# Nanobody variants against a Synergistaceae HAD family hydrolase

The target is a HAD family hydrolase from Synergistaceae.

Target sequence: MIKLFAMDVDGTLTDGGIYMDGSGNELKRFDVQDGQGIALLLRSGVKVVFISGRYSAPTQQRGDNLKISRCINGTDDKLRDLRSLTAEWGITAAETAYAGDDTPDIECIKWSGVGFAVANAHPSVIACADYVTDRCGGRGAVRECADRIIRLNSGEDR

Starting nanobody, numbered sequentially like the target: QVQLVESGGGLVRTGGSLRLSCAASGSTSDINAIKWYRQAPGLQREWIATIFTTGSIMYASSVEGRFTGSRENEETVYLYLNNLEPEDTAVYYCEVRFAISDDGYWGQGTQVTVSS

Predicted structure:
Amino acid sequence: MIKLFAMDVDGTLTDGGIYMDGSGNELKRFDVQDGQGIALLLRSGVKVVFISGRYSAPTQQRGDNLKISRCINGTDDKLRDLRSLTAEWGITAAETAYAGDDTPDIECIKWSGVGFAVANAHPSVIACADYVTDRCGGRGAVRECADRIIRLNSGEDR
Amino acid sequence: QVQLVESGGGLVRTGGSLRLSCAASGSTSDINAIKWYRQAPGLQREWIATIFTTGSIMYASSVEGRFTGSRENEETVYLYLNNLEPEDTAVYYCEVRFAISDDGYWGQGTQVTVSS
Repeated sequence: MIKLFAMDVDGTLTDGGIYMDGSGNELKRFDVQDGQGIALLLRSGVKVVFISGRYSAPTQQRGDNLKISRCINGTDDKLRDLRSLTAEWGITAAETAYAGDDTPDIECIKWSGVGFAVANAHPSVIACADYVTDRCGGRGAVRECADRIIRLNSGEDR
Repeated sequence: QVQLVESGGGLVRTGGSLRLSCAASGSTSDINAIKWYRQAPGLQREWIATIFTTGSIMYASSVEGRFTGSRENEETVYLYLNNLEPEDTAVYYCEVRFAISDDGYWGQGTQVTVSS
């Protein structure tokens, strides 16, 4: 049973676009279907975590709006922080799912019991994933992952 | 070190069925899944199914509903290929997924040929 779904933000929860205005402002676009998937997971008792290698205020705002379990916003080592968090909550690697799109996600994908790659991920991420989504990052890939986790926890994929 | 042996491939007509098997041997204690891939001539290798030691199975959408995985034990899985079409012609490979190690091990593959 998956108890934790952690995910990269840029390129996984978003399409990878970052809108900058030269004055220090930054915008990101998030998909509402991904938000619904996250809400369904939280309601079912699955912890949801964002892990981003760069700090971004929109990332924090999205996590707060969705009331996710933790937002790790600006880490220099995603796997170290993921393992620290799972140890804090008494969750095993086998009980963890991770979704990513680029090479900094590979260690988390391999370490987690279920590794997801989004459809438009870097080829090396796709090669190491346990499931490759049909939908792209920022365009419902996280919703697809959430639906698969719910099926997996219900026993429908046995 | 792990060794993988795929078997069960062959020549079938369109609409036919095959059962592939994947057996892992050697240092197998940390296996948490066996993954199935296929590669048609001139194409990149395609992930098609992941069979976890928990009994859970994930399928690529291209094969979901036609292919069915099962697990005999931690080292041996089957992939039942039903309603085969010529586009399913490929060499089918399995790979072990370890819980901790990032080592990947592949077999030599088993050929599936679907004739019209």

All structures and binding effects described here are computed, and none has been tested experimentally.

## Ile100 to Gly

Changing the binder's Ile100 to Gly in CDR3 is computed to be favorable, and this variant becomes the incumbent. Ile100 has no stable target contact, whereas Gly100 forms a backbone-to-backbone hydrogen bond with target Trp111. Binder Asn32 and Arg97 also gain hydrogen bonds to the backbone of target Gly113, and binder Lys35 gains a salt bridge to target Asp130. Removing the side chain probably lets the loop settle closer.

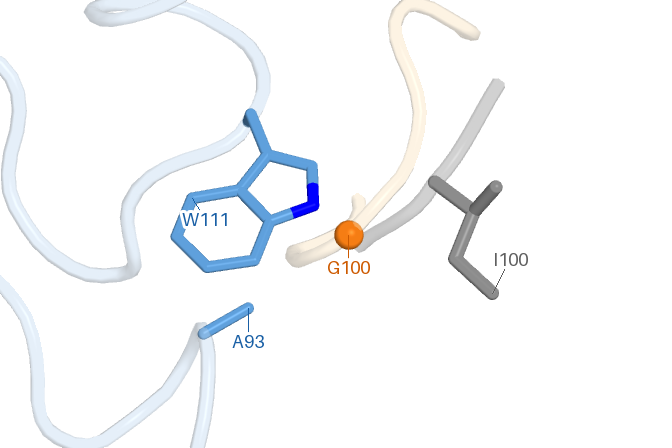
Ile100 to Gly beside target Ala93 and Trp111, with the old side chain in gray, the new residue in orange and target residues in blue. These views use one predicted model apiece and draw its polar contacts as dashes; the text goes by what most predictions agree on, which may be fewer bonds.

## Asn32 to Asp

With Asp replacing Asn32 in the binder's CDR1, predicted binding is weaker. The hydrogen bond to the backbone of target Gly113 gives way to a marginal contact. Asp is similar in size but lacks the amide donor, which this site may need.

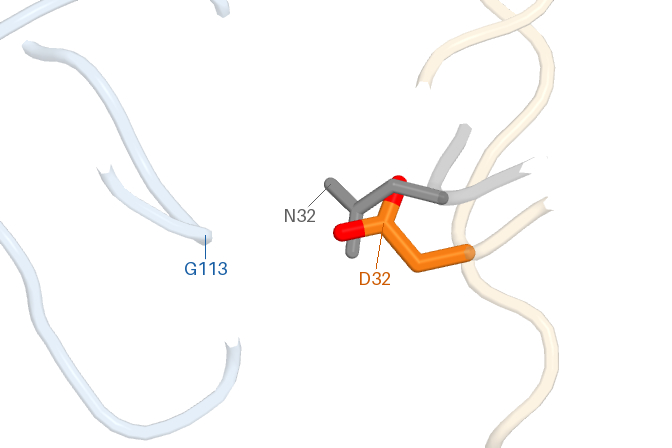
Asn32 to Asp beside target Gly113.

## Arg97 to Tyr

Changing Arg97 to Tyr in CDR3 is predicted to be severely damaging. Arg97 hydrogen-bonds to the target backbone at Lys110, Ser112 and Gly113 and forms a salt bridge with Asp130, while Tyr only grazes Lys110. Binder Lys35, Trp47 and Thr50 also lose contacts, although Phe52 gains one with target Leu152. A rigid ring seems to fit poorly in this polar site.

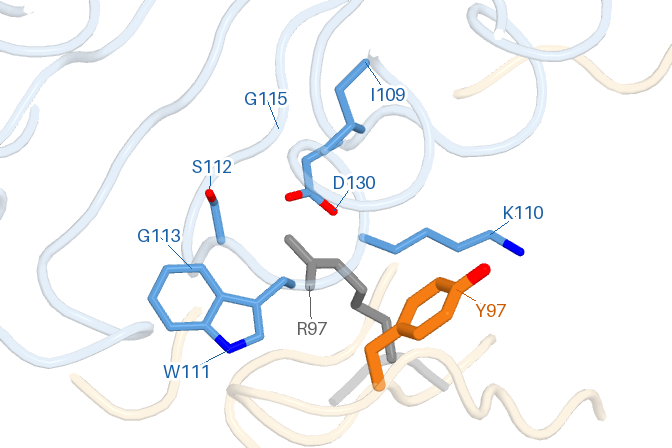
Arg97 to Tyr among target residues including Lys110, Ser112, Gly113 and Asp130.

## Thr54 to Phe, Met58 to Gln and Tyr59 to Trp

The CDR2 variant combining Thr54 to Phe, Met58 to Gln and Tyr59 to Trp is predicted to bind far worse. Phe54 rests against target Leu152, but the backbone hydrogen bond from position 54 to target Arg158 disappears. Gln58 keeps target Tyr131 and trades packing on Val114 for a hydrogen bond to the Val132 backbone. Trp59 finds no lasting partner, and binder Trp47 and Ser61 lose hydrogen bonds. No single change can be blamed.

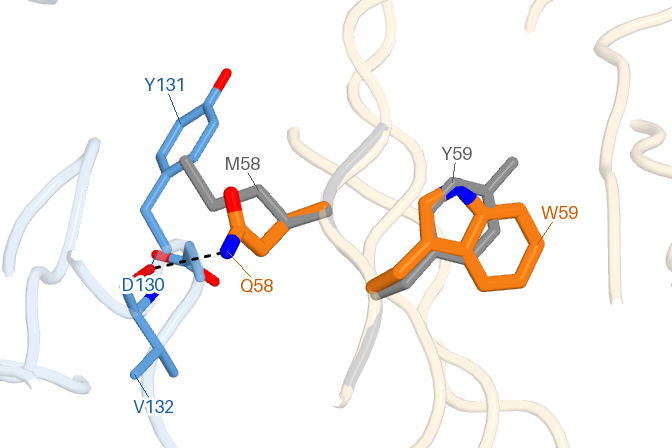
Met58 to Gln and Tyr59 to Trp near target Asp130, Tyr131 and Val132, with the old binder superposed on the new pose.

## Thr50 to Asp, Phe52 to Trp and Arg97 to Tyr

With Thr50 to Asp and Phe52 to Trp in CDR2, plus Arg97 to Tyr, the binder is much less likely to bind, by the model. All of the original residues contact target Asp130, and the variant cannot be placed reliably. Asp50 might repel that carboxylate, but Tyr97 alone is already very unfavorable.

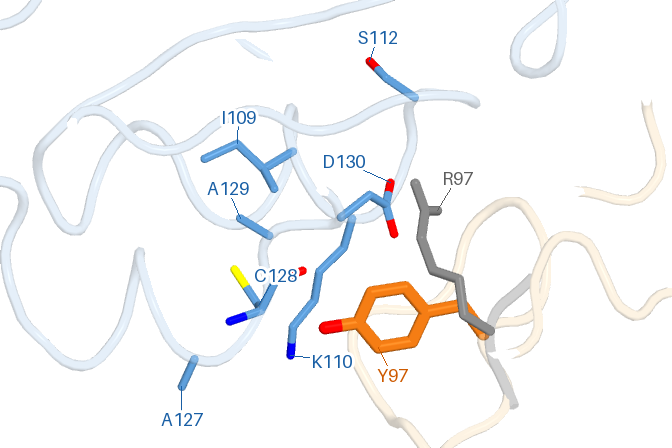
Arg97 to Tyr near target Lys110, Ser112 and Asp130, with the variant superposed on the earlier design's pose.

## Ile57 to Val

Shortening Ile57 to Val in CDR2 leaves predicted binding about the same, and the incumbent stays. Ile only brushes target Asp157, and Val brushes Asp157 and Arg158, so the deleted carbon probably contributes little.

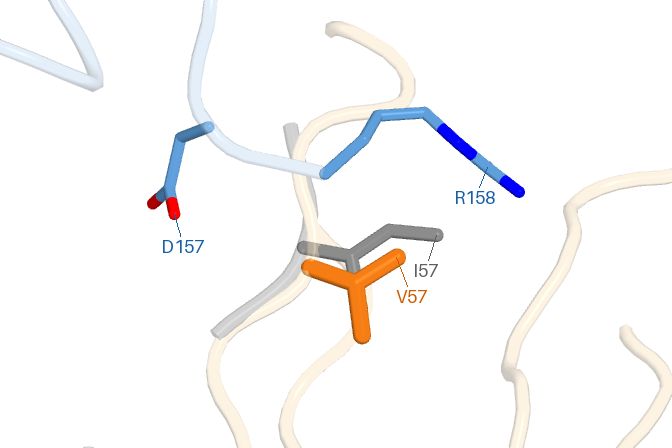
Ile57 to Val beside target Asp157 and Arg158.

## Gly100 to Arg

Replacing the binder's Gly100 with Arg is computed to be highly unfavorable. The backbone hydrogen bond to target Trp111 vanishes with nothing in its place. Binder Ala99 leaves target Ala93 and Ala94, and Arg97 loses its bond to target Gly113. As with Ile, a bulky side chain appears to hold the loop away.

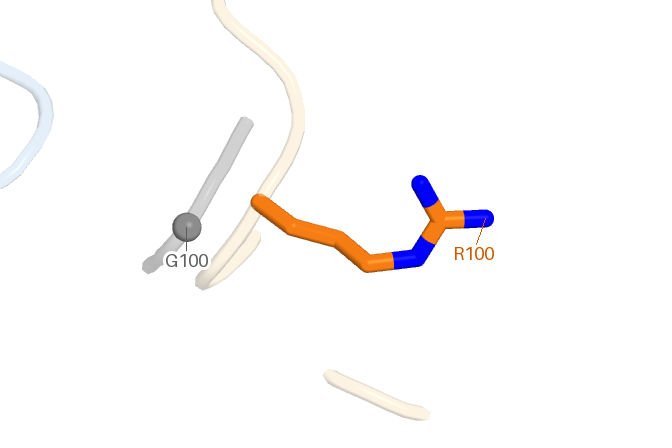
Gly100 to Arg, with the old binder superposed on the new pose and no target residue near enough to show.

## Ser56 to Arg, Tyr59 to Trp and Gly100 to Leu

When Ser56 to Arg and Tyr59 to Trp in CDR2 accompany Gly100 to Leu, predicted binding is much weaker. Arg56 keeps target Leu152 and adds Gly155, while Trp59 makes hydrogen bonds with target Arg148 and Arg158. Leu100, however, loses the bond to target Trp111, and binder Asn32 and Arg97 lose theirs to Gly113. This resembles the other bulky residues at position 100, though Leu is not tested alone.

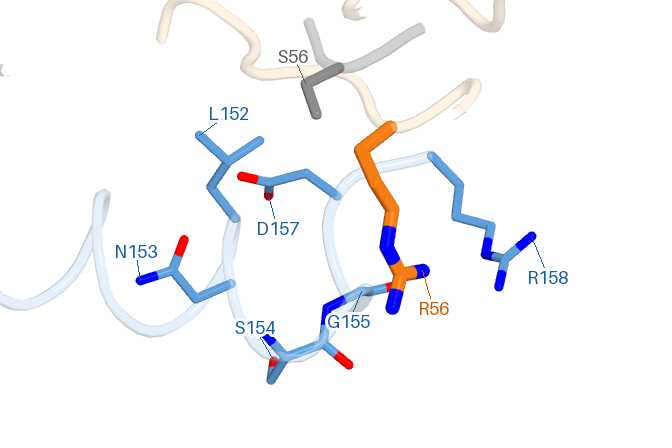
Ser56 to Arg near target Leu152, Gly155, Asp157 and Arg158.

## Arg97 to Gln

Changing the binder's Arg97 to Gln is predicted to be tolerated, without displacing the incumbent. Gln retains hydrogen bonds to the target backbone at Ser112 and Gly113, drops the one at Lys110, and replaces the Asp130 salt bridge with a hydrogen bond. The positive charge thus appears dispensable.

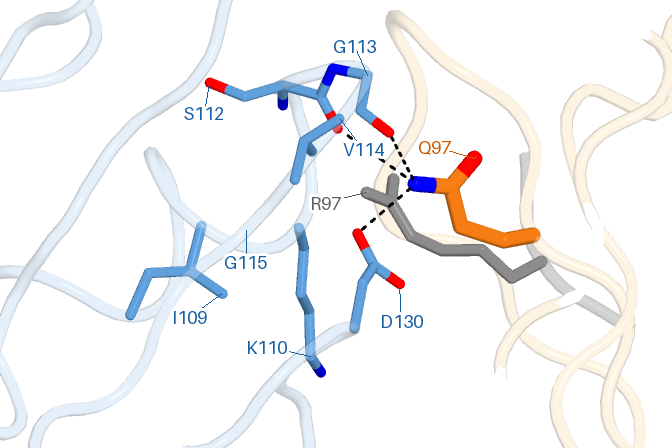
Arg97 to Gln among target residues including Ser112, Gly113 and Asp130.

## Lys35 to Tyr and Phe52 to Arg

Together, Lys35 to Tyr in CDR1 and Phe52 to Arg in CDR2 are predicted to be severely damaging, and no dependable pose emerges. In the incumbent, Lys35 bonds to the target backbone at Cys128 and Ala129 and pairs with Asp130, while Phe52 lies against Val114 and Asp130. Losing either the amine or the hydrophobic ring could be responsible.

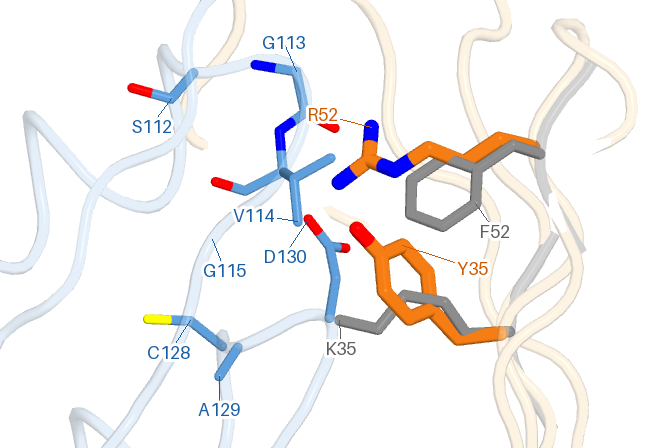
Lys35 to Tyr and Phe52 to Arg near target Val114, Cys128, Ala129 and Asp130, with the variant superposed on the earlier design's pose.

## Phe52 to Tyr, Thr54 to Glu and Ile57 to Phe

Combining Phe52 to Tyr, Thr54 to Glu and Ile57 to Phe in CDR2 makes binding far less likely, by the model. The original residues contact target Val114, Asp130, Asp157 and Arg158. The variant's placement is too uncertain for new contacts to explain the result.

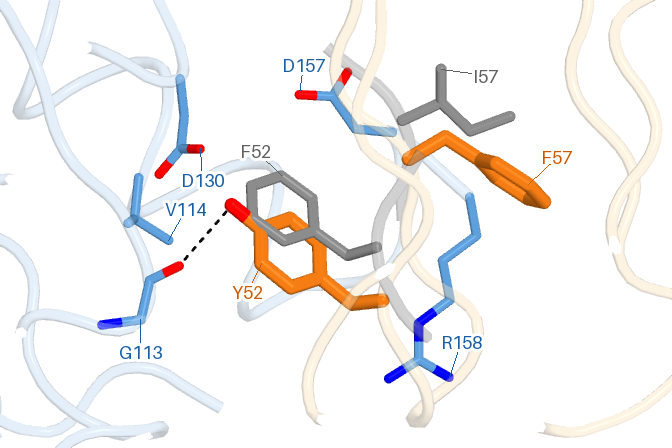
Phe52 to Tyr and Ile57 to Phe near target Val114, Asp130, Asp157 and Arg158.

## Ser56 to Ala and Asp102 to Ile

The variant with Ser56 to Ala in CDR2 and Asp102 to Ile in CDR3 is predicted to bind better and becomes the incumbent. Asp102 packs against target Lys110, and Ile extends that contact to Glu107, plausibly using the nonpolar parts of these side chains while removing a negative charge near Glu107. Ala56 touches target Leu152 more lightly than Ser does. Binder Met58 loses its packing on target Val114, and Glu64 its salt bridge to target Arg148. Neither change is isolated, so the gain belongs to the pair.

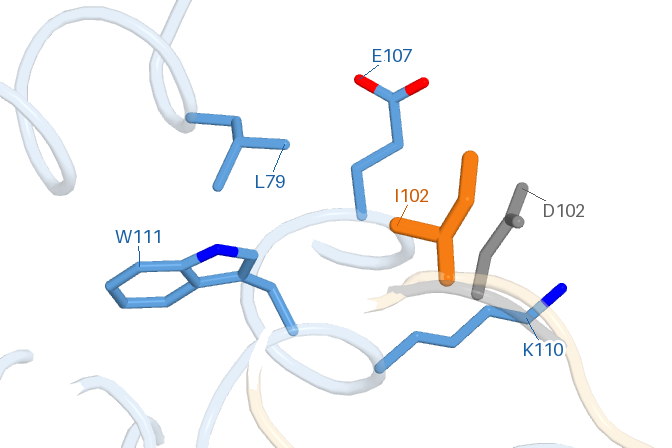
Asp102 to Ile beside target Leu79, Glu107, Lys110 and Trp111.

## Arg97 to Asn

Changing the binder's Arg97 to Asn is computed to be roughly neutral and is not retained here. The shorter amide hydrogen-bonds to target Asp130 but gives up the salt bridge and the bonds to the backbone of Lys110, Ser112 and Gly113. The contacts do not explain why this costs so little.

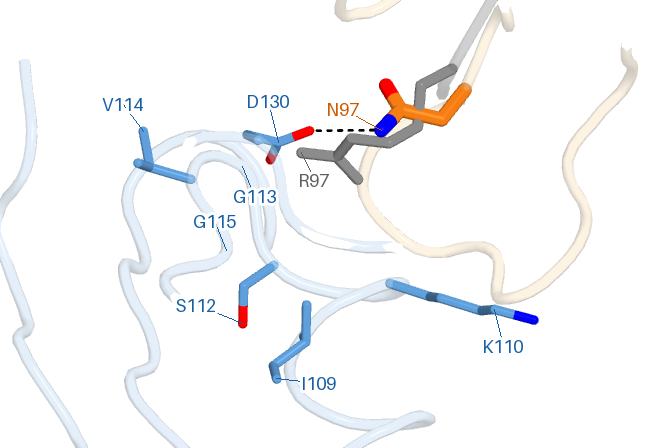
Arg97 to Asn among target residues including Lys110, Ser112, Gly113 and Asp130.

## Asn32 to Leu

With the binder's Asn32 changed to Leu, the variant is predicted to bind worse. Leu packs against target Gly113 but cannot hydrogen-bond to its backbone. Asp and Leu both lack a side-chain donor, which supports a role for that bond.

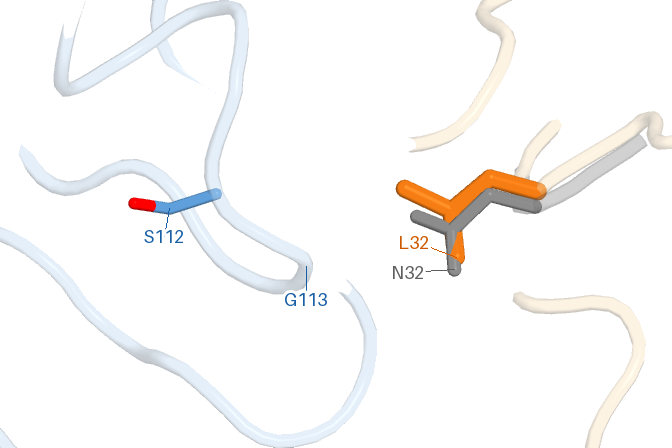
Asn32 to Leu beside target Ser112 and Gly113.

## Gly104 to Asp

Changing Gly104 to Asp in CDR3 has little effect on predicted binding, and the incumbent stands. Gly has no persistent contact, whereas Asp forms a salt bridge with target Lys110. The cost of desolvating the charges may offset their attraction.

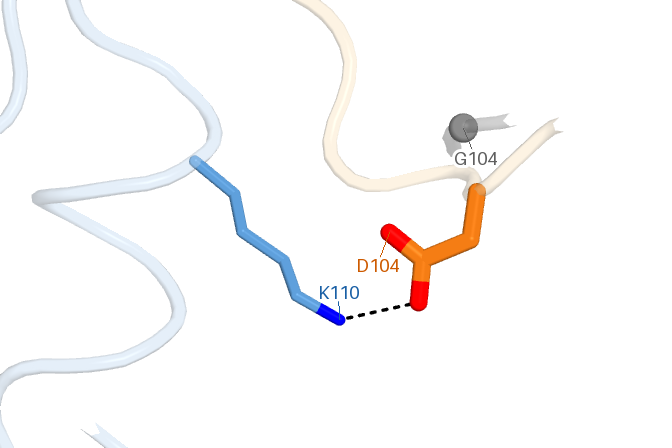
Gly104 to Asp beside target Lys110.

## Thr50 to Leu

Replacing Thr50 with Leu in CDR2 is predicted to be tolerated, but is not carried forward. Leu still packs on target Asp130 without the hydrogen bond to its backbone. Binder Tyr37 and Trp47 also lose hydrogen bonds, perhaps balanced by new packing of Phe52 on target Leu152 and Met58 on target Arg148.

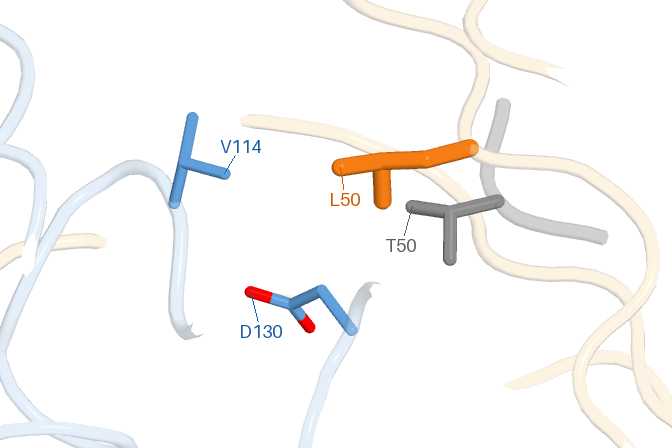
Thr50 to Leu beside target Val114 and Asp130.

## Asp30 to Gly

Predicted binding is essentially unchanged when Asp30 in CDR1 becomes Gly, so the incumbent remains. Neither residue holds a contact with the target.

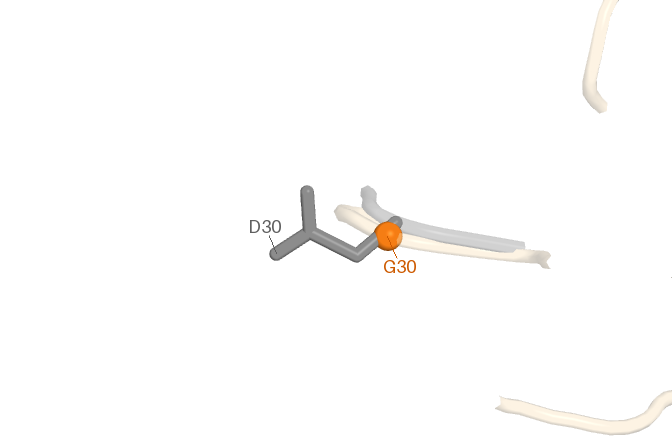
Asp30 to Gly, with no target residue near enough to show.

## Thr53 to Val, Arg97 to Asn and Gly104 to Asp

Combining Thr53 to Val in CDR2 with Arg97 to Asn and Gly104 to Asp is predicted to be advantageous, and this variant becomes the incumbent. Asn97 hydrogen-bonds to target Asp130 in place of Arg's wider network, Asp104 pairs with target Lys110, and binder Ala56 now packs on target Asp157. Neither Thr53 nor Val53 has a stable target contact. Asn97 and Asp104 are each neutral alone, so the gain could reflect their combination, an indirect effect of Val53, or both.

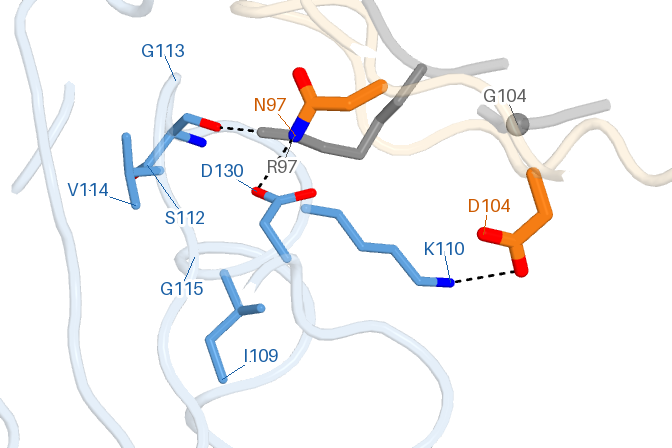
Arg97 to Asn and Gly104 to Asp near target residues including Lys110 and Asp130.

## Final design

The best design carries Val53, Ala56, Asn97, Gly100, Ile102 and Asp104. It is predicted to bind far better than the starting nanobody, and its interface is modeled with confidence.

Final sequence: QVQLVESGGGLVRTGGSLRLSCAASGSTSDINAIKWYRQAPGLQREWIATIFVTGAIMYASSVEGRFTGSRENEETVYLYLNNLEPEDTAVYYCEVNFAGSIDDYWGQGTQVTVSS

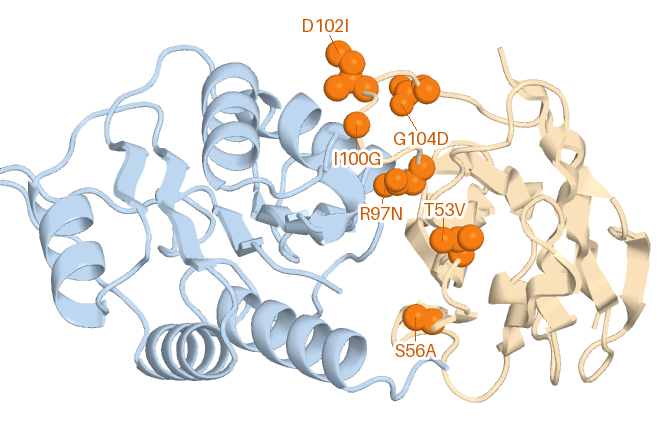
The final complex, with the target in pale blue, the binder in pale orange and side chains that differ from the start as orange spheres.

## What the predictions favor

The predictions favor a binder that hydrogen-bonds to the target's exposed backbone at Trp111 to Gly113 and Ala127 to Asp130. This calls for Gly at binder position 100 and a donor such as Asn at 32. Target Asp130 is surrounded by binder Lys35, Trp47, Thr50 and a polar residue at 97, where Arg, Gln and Asn all serve. Position 50 also accepts Leu.

Packing comes from binder Phe52 on target Val114, Trp47 and Met58 on Tyr131, and Ala99 on Ala93 and Ala94. Binder Tyr37 and Ser61 add hydrogen bonds. These residues are retained, though none is tested alone. Ile102 and Asp104 flank target Lys110 and bring predicted gains only as parts of combinations.

The predictions disfavor bulky residues at binder position 100, Tyr at 97, and Asp or Leu at 32. Every variant replacing Lys35 or Phe52 also fares much worse in the model, although each carries other changes.